The starting design is a 72-residue minibinder with three helices, set against a putative bacterial 3-methyladenine DNA glycosylase.

Target sequence: MNLLSQDIFSLSTIDFAKRILGCSLIYENKEISLGGIITEVEAYTEEDPACHAYLGKKTKRNAPMFAKAGTIYMYMIYGMYYCLNIVTEEEGRGCAVLIRSIDPKYNIEIMQENRKLSSSKNISNGPGKLVQALSIPMSLNGQMFNESSLKILDAGGDVKEIESSSRIGIAKGKELPWRFVCRL

Starting binder: MTVEELLERLEKYLEKLKQEREQGQDTEEEEKAVRKFYEEVKELKAQGKINNEKDLAELPAKMLDEYDDYFQ

A model of the two together, with the target as the first chain:
């Protein structure tokens, strides 16, 4: 198993975001692996007004963001969906990378069933979509990537081009080009 | 879950988002998306278009497809 090295989680938030494009995101239970290749991410740092931890503000929701690099940070949106983040930088800094899209690769039919879709389109091309597709439980919040059922593998696809742009769904910090998308 | 339970859950979530915004969180876009969804569910109920649990169970997936631009 080619797990992403722990040293990689300690990169700066922007470098880490770009580095995990093309890596495989895998949710494992005993007999089934669900997942795909990370193709879209967004970076959030304490200096960024769009970040949950802007100016180091700590809340019940964002407390995992201040843990060590590689911590799983999940939060509910819309009262029924979850977003998945990877905490970055040293403990005590509230920085993270949001995984926004994966290209589905493992047990795609099960991922489609988890999404309750009648077609194979749009399974995991959105942050709430991919968490639902993988059936990642909220109980992983605060645990560690690669030390839990949720793994990032340093293998998946050859990244040909990385494009940066404005992040989606934010009111402040729209000028920051911290959304990264790759082609495989 | 019933339509009434979904509407109540959305109302509670909107209040939570309002409190987070008052504490300085950037929730404005999410508040707009959730309120739009809330009003759409109310209209579907009033029109009788949510007739069974299957219709209701598919609404979250349809919301993600329609409102994806409002995710952070």
């Amino acid at each position: 198993m080619n797990l992403l090295s722990q040293d990689i989680f300690s990169l700066s938030t922007i470098d880490f975001a770009k580095r995990i494009l093309g890596c495989s995101l895998i949710y494992e239970n005993k007999e089934i692996s669900l997942g795909g290749i990370i193709t879209e991410v967004e970076a959030y740092t304490e200096e960024d007004p769009a970040c949950h931890a802007y100016l180091g503000k700590k809340t019940k929701r964002n407390a995992p963001m201040f843990a060590k690099a590689g911590t799983i940070y999940m939060y509910m949106i819309y009262g029924m969906y979850y977003c998945l983040n990877i905490v970055t930088e040293e403990e005590g800094r509230g920085c993270a990378v949001l995984i926004r899209s994966i290209d589905p690769k493992y047990n795609i039919e099960i991922m489609q069933e988890n999404r309750k879709l009648s077609s194979s389109k749009n399974i995991s091309n959105g942050p709430g979509k991919l968490v639902q597709a993988l059936s990642i439980p909220m109980s992983l919040n605060g645990q560690m990537f690669n030390e839990s059922s949720l793994k990032i593998l340093d293998a998946g696809g050859d990244v040909k081009e990385i494009e940066s742009s404005s992040r989606i769904g934010i009111a402040k910090g729209k000028e920051l080009p911290w959304r990264f998308v790759c082609r495989l | 879950m019933t339509v009434e339970e979904l509407l109540e859950r959305l109302e509670k979530y909107l209040e939570k988002l309002k409190q987070e915004r008052e504490q300085g969180q950037d929730t404005e876009e999410e508040e707009k998306a959730v309120r739009k969804f809330y009003e759409e569910v109310k209209e579907l109920k009033a029109q009788g278009k949510i007739n069974n649990e299957k219709d209701l169970a598919e609404l979250p997936a349809k919301m993600l497809d329609e409102y994806d631009d409002y995710f952070q």

The binder gathers around the target's Tyr78 loop, touching Tyr78 with its own Tyr13, Ala33, Val34 and Met63, among others. Its third helix lies along the target's Met80 and Tyr81. Binder Glu20 forms a salt bridge with target Arg61, and binder Asp65 pairs with target Arg115 and Lys129. All structures and binding effects here are computed, not measured. Each variant is made from the current lead, initially this design.

If we change proline 60 to methionine and alanine 61 to glutamate, should we expect the binder to improve?

Result: Yes, improvement is expected, and this becomes the current lead. In the third helix, Ala61 only grazes the target, whereas Glu61 bridges to the target's Arg115 and Lys129. Binder Met60 rests on target Tyr81, giving up proline's contact with target Met80 and its backbone hydrogen bond. The whole pose also shifts, so neither substitution can take the credit from this comparison.

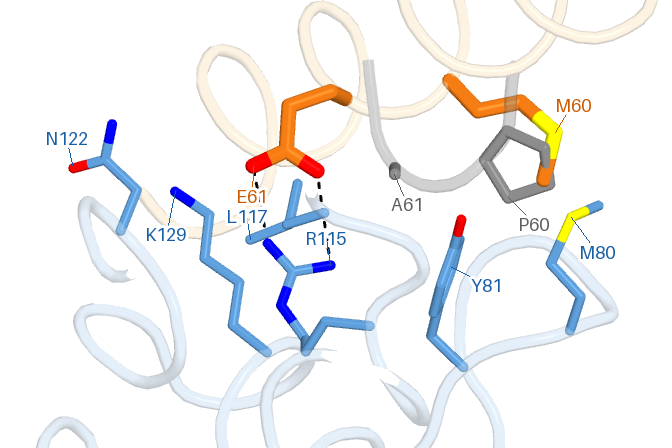
Proline 60 to methionine and alanine 61 to glutamate, with old side chains gray, new ones orange, and target residues including Tyr81, Arg115 and Lys129 blue. Each close-up shows one of several predicted models, with close polar atoms joined by dashes; the discussion ignores those that don't recur across predictions.

Is binding gained or reduced by changing glutamate 61 to glycine?

Result: Neither; predicted binding is about the same, and the lead keeps Glu61. Glycine loses the salt bridges to the target's Arg115 and Lys129, and the pose moves again. This suggests that the bridges are dispensable and that binder Met60 matters more to the earlier gain.

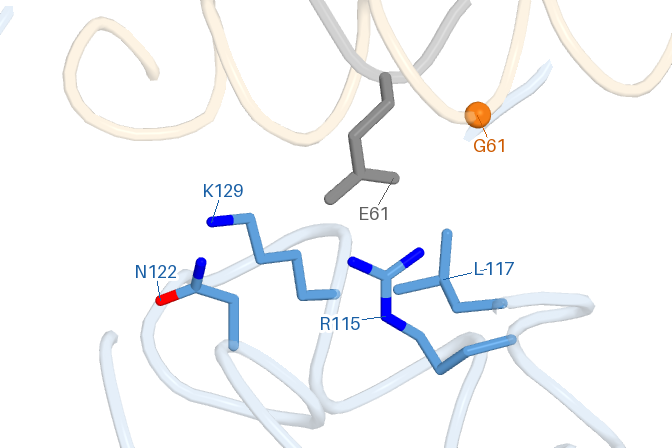
Glutamate 61 to glycine, beside target Arg115 and Lys129.

Does the variant with leucine 17 to lysine and tyrosine 70 to glutamine bind more tightly than the current lead?

Result: No, computed binding is essentially unchanged, and neither is kept. Both original residues only brush the target, as does the new Gln70. In the first helix, Lys17 puts a positive charge near target Arg61, and binder Glu20 loses its bridge to that arginine. New contacts elsewhere may compensate.

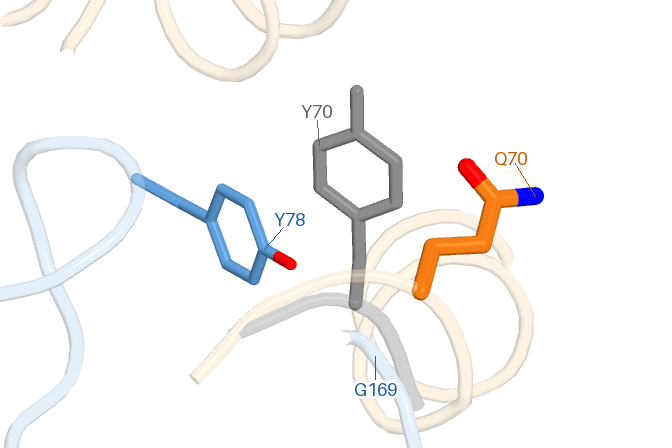
Tyrosine 70 to glutamine, near target Tyr78 and Gly169.

If we change alanine 57 to leucine, should we expect an improvement?

Result: Yes, improvement is expected, and Leu57 joins the lead. Alanine at this third-helix position makes no lasting contact, while leucine reaches the target's Lys116. Lysine has a long hydrocarbon stem beneath its charge, which probably suits a nonpolar partner.

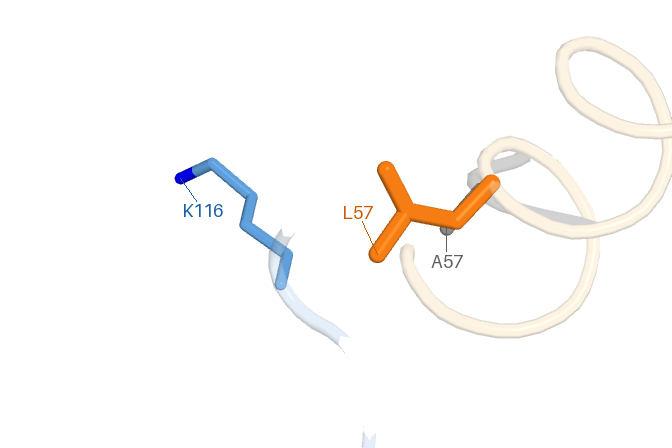
Alanine 57 to leucine, with target Lys116.

Is binding gained or reduced with glutamate 30 to aspartate, valine 34 to phenylalanine and methionine 60 to tryptophan?

Result: Greatly reduced in the prediction, so the lead stands. In the second helix, the shorter Asp30 loses the bridge that Glu30 makes to target Arg61. Binder Phe34 touches target Tyr78 as valine does. Binder Met60, which in the lead lies on target Met80, gives way to a tryptophan spanning target Tyr78 through Tyr81. The lost bridge or crowding by the rings could be responsible; broader contact is not necessarily better contact.

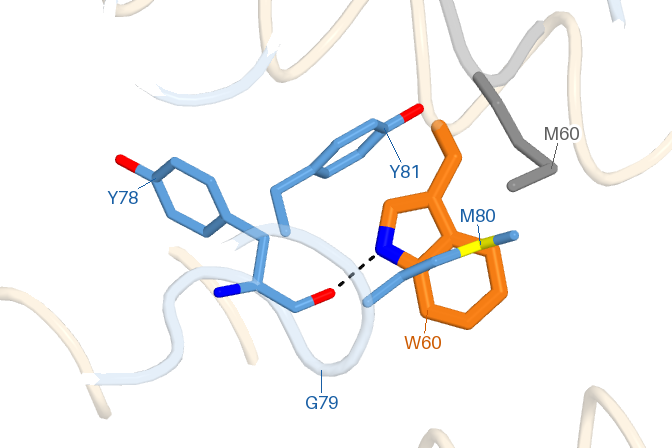
Methionine 60 to tryptophan, with target Tyr78, Gly79, Met80 and Tyr81.

Does the variant with methionine 63 to histidine, aspartate 68 to threonine and phenylalanine 71 to tyrosine bind more tightly?

Result: No; modelled binding is weaker, and the variant is dropped. Binder Met63 lies against the target's Tyr78 and Tyr81, but histidine holds neither. In the binder's tail, Thr68 trades target Pro127 for those tyrosines, and Tyr71 gains target Ala50 and Ile170. Losing a flexible, nonpolar partner for the rings is a plausible cause, though it is not tested alone.

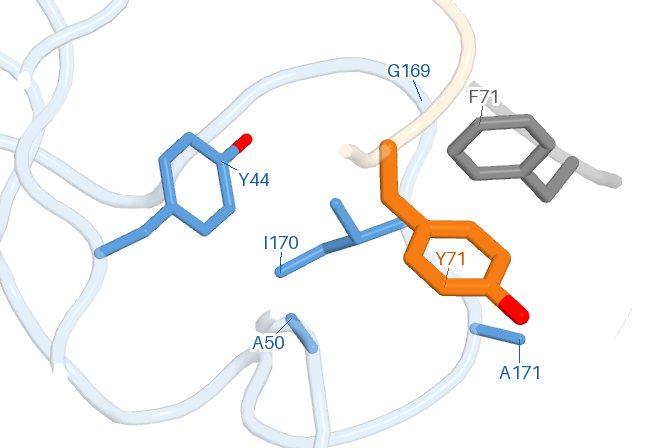
Phenylalanine 71 to tyrosine, with the old binder laid onto the new pose, near target Tyr44, Ala50 and Ile170.

If we change methionine 60 to arginine, should we expect the binder to improve?

Result: No, expect a decline; Met60 stays. Arginine gains a hydrogen bond to target Tyr81 but gives up the packing against target Met80 and brings its charge near target Lys116. This site seems to prefer an uncharged side chain.

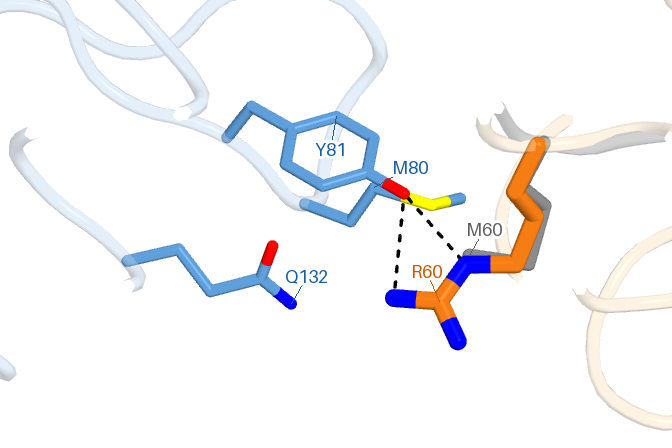
Methionine 60 to arginine, with target Met80, Tyr81 and Gln132.

Is binding gained or reduced with tyrosine 13 to leucine and leucine 57 to alanine?

Result: Sharply reduced in the prediction, and neither is kept. The variant cannot be placed reliably, so its contacts are unknown. In the lead, first-helix Tyr13 covers target Met76 through Gly79 and hydrogen bonds to the backbone there, which a leucine side chain cannot do. Binder Ala57 also undoes an earlier gain, so both substitutions may contribute.

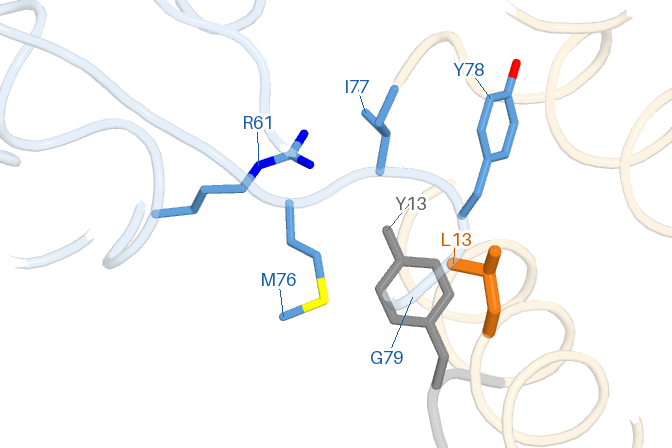
Tyrosine 13 to leucine, beside target Met76 through Gly79.

Does the variant with glutamine 19 to glutamate and glutamine 23 to glutamate bind more tightly than the current lead?

Result: Yes, it is predicted to bind more tightly, and both carry forward. Contacts at these first-helix positions do not explain why: before and after, position 19 has no steady partner and position 23 only skims target Lys60. Added negative charge may suit the target's basic patch around Lys60 and Arg61.

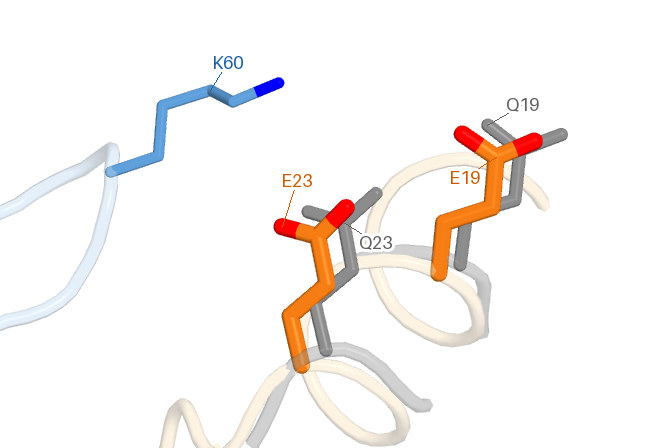
Glutamine 19 to glutamate and glutamine 23 to glutamate, with target Lys60.

If we change phenylalanine 71 to glutamine, should we expect an improvement?

Result: No, expect no meaningful change; Phe71 remains. This tail residue exchanges packing against the target's Cys83 and Pro127 for a hydrogen bond between its backbone and that of target Gly169. The tail appears able to settle in different ways at little cost.

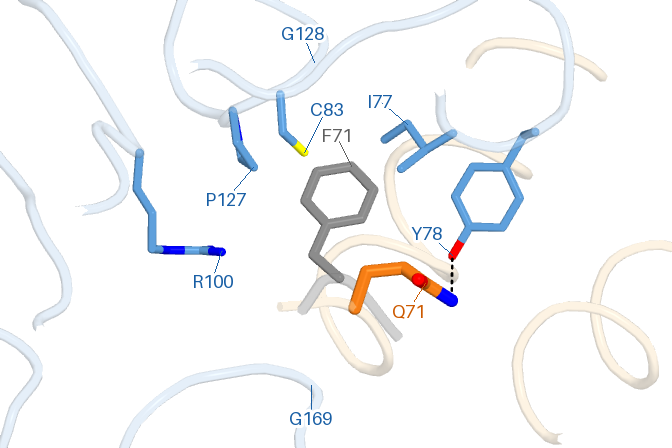
Phenylalanine 71 to glutamine, among target Cys83, Pro127 and Gly169.

Is binding gained or reduced with tyrosine 13 to histidine, glutamine 25 to methionine and tyrosine 67 to histidine?

Result: Gained, by prediction, and all three enter the lead. Binder His13 covers the same stretch as tyrosine, but hydrogen bonds to the target backbone at Tyr78 and Gly79 instead of Met76. In the binder's first connecting loop, Met25 loses glutamine's hydrogen bond to target Thr59, still lies against target Thr59 and Arg61, and adds target His52. Binder His67 preserves the contacts with target Tyr78. A closer fit to the backbone or wider packing could explain the gain, but their effects are not separated.

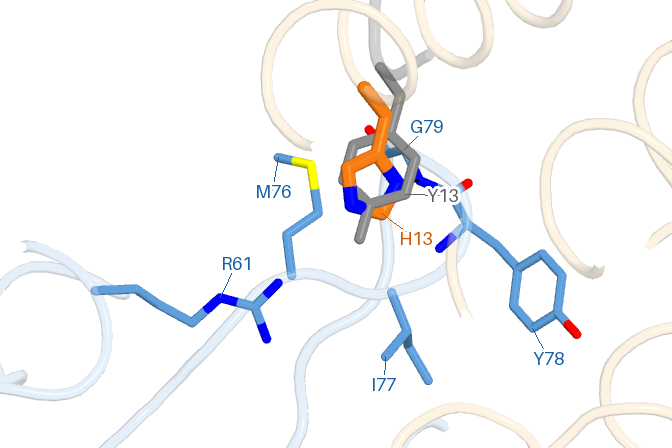
Tyrosine 13 to histidine, with target Met76, Ile77, Tyr78 and Gly79.

Does the variant with glutamate 20 to isoleucine and methionine 60 to arginine bind more tightly?

Result: No; predicted binding is far weaker, and the lead is unchanged. No reliable pose emerges. Isoleucine cannot make binder Glu20's salt bridge to target Arg61, and binder Arg60 is already unfavorable alone in an earlier lead, so the pair may weaken separate anchors at once.

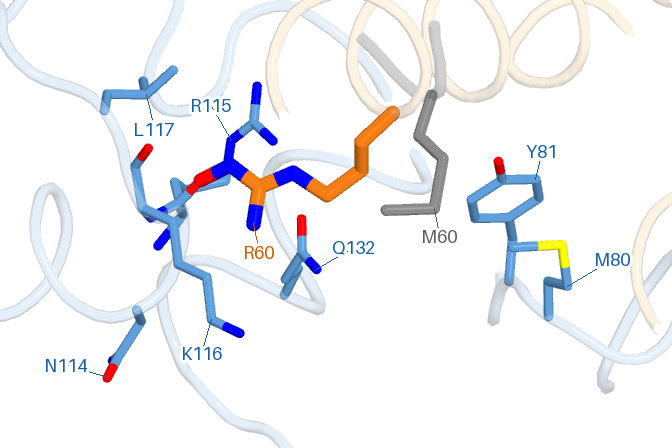
Methionine 60 to arginine, near target Met80, Tyr81 and Lys116.

If we change valine 34 to threonine and methionine 60 to arginine, should we expect the binder to improve?

Result: No, expect a decline, and neither is kept. Threonine is valine's size but more polar, and it nearly loses touch with target Tyr78. Binder Arg60 here retains contact with target Met80 and hydrogen bonds to target Tyr81. Both substitutions put polar groups at nonpolar contacts, a possible reason for the loss.

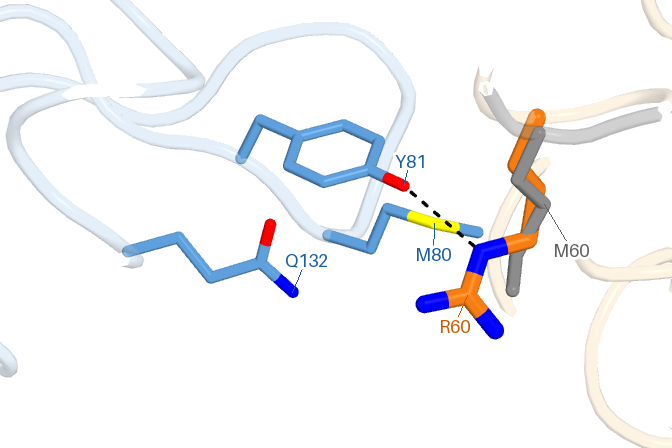
Methionine 60 to arginine, beside target Met80, Tyr81 and Gln132.

Is binding gained or reduced by changing glutamate 29 to leucine?

Result: Neither; computed binding holds level, and Glu29 stays. This second-helix position moves its contact from target Ala171 to neighboring Ile170, apparently an even trade.

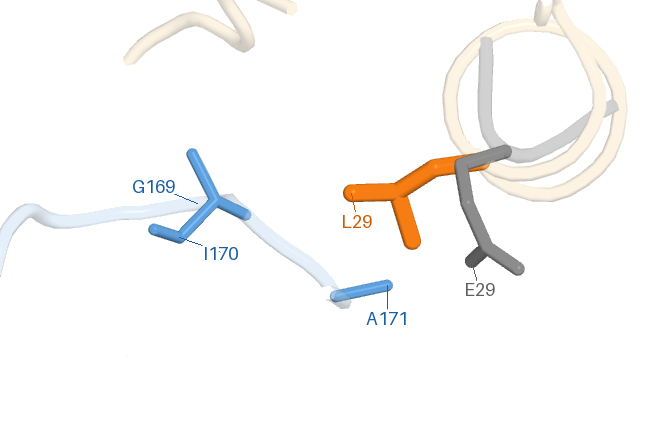
Glutamate 29 to leucine, with target Gly169, Ile170 and Ala171.

Does the alanine 33 to serine variant bind more tightly than the current lead?

Result: No, predicted binding is essentially unchanged, and Ala33 is retained. Either residue sits against target Tyr78 from the second helix, and serine is probably small enough to fit the same space.

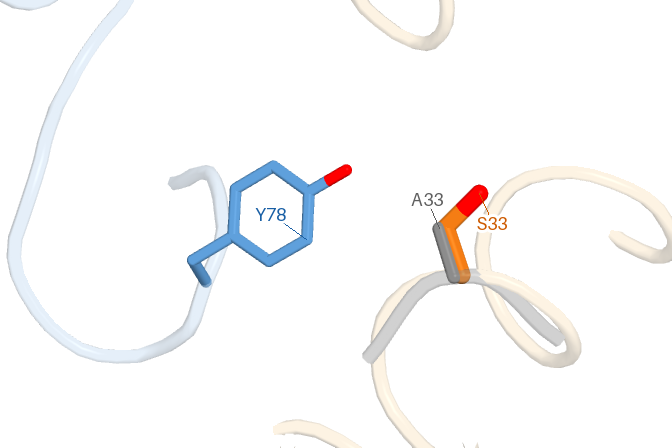
Alanine 33 to serine, next to target Tyr78.

If we change arginine 9 to methionine, glutamate 29 to phenylalanine and leucine 64 to valine, should we expect an improvement?

Result: No, expect a decline; the lead stands. Binder position 9 moves from target Gly79 to Met80, binder Phe29 still touches target Ala171, and binder Val64 still meets target Tyr81 and Lys129. Elsewhere, binder His13 and His67 lose hydrogen bonds to target Tyr78, and binder Leu57 leaves target Lys116. This suggests a wider loosening that cannot be assigned to one substitution.

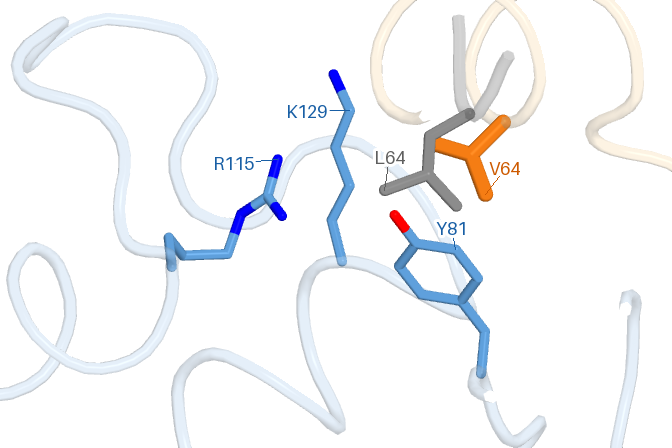
Leucine 64 to valine, with target Tyr81, Arg115 and Lys129.

The best design overall is the current lead, predicted to be far better than the start. It carries the new residues His13, Glu19, Glu23, Met25, Leu57, Met60, Glu61 and His67.

Final binder: MTVEELLERLEKHLEKLKEEREEGMDTEEEEKAVRKFYEEVKELKAQGKINNEKDLLELMEKMLDEHDDYFQ

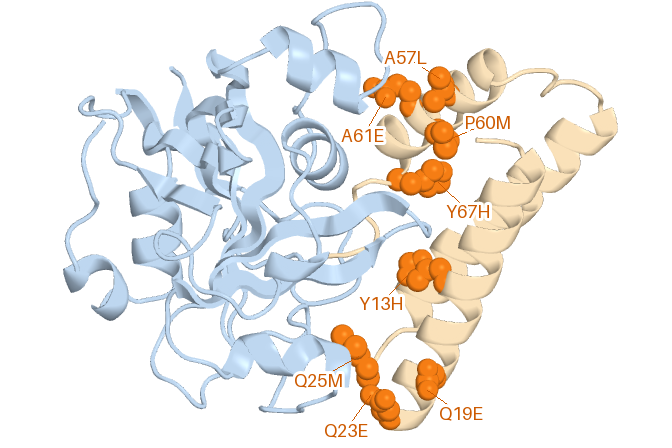
The final complex, with the target pale blue, the binder pale orange, and side chains that differ from the start as orange spheres.

For this target, the predictions favor a binder that encloses the Tyr78 loop. That means a hydrogen-bonding ring at binder position 13, with histidine in the best design, and nonpolar side chains such as binder Val34, Met63 and Leu64 against the target's Tyr78 or Tyr81. Much of this evidence comes from combined substitutions. The firmest single lessons are leucine over alanine at binder position 57, against target Lys116, and methionine over arginine at binder position 60, against target Met80.

Around that core, the predictions favor glutamates at binder positions 19, 20, 23 and 30, plausibly complementing the target's Lys60 and Arg61. Binder positions 29, 33, 61 and 71 each tolerate the single substitution tried. The predictions argue against arginine at binder position 60 and against combinations that add bulky rings around the Tyr78 loop, strip away its nonpolar partners or remove the acids that pair with target Arg61.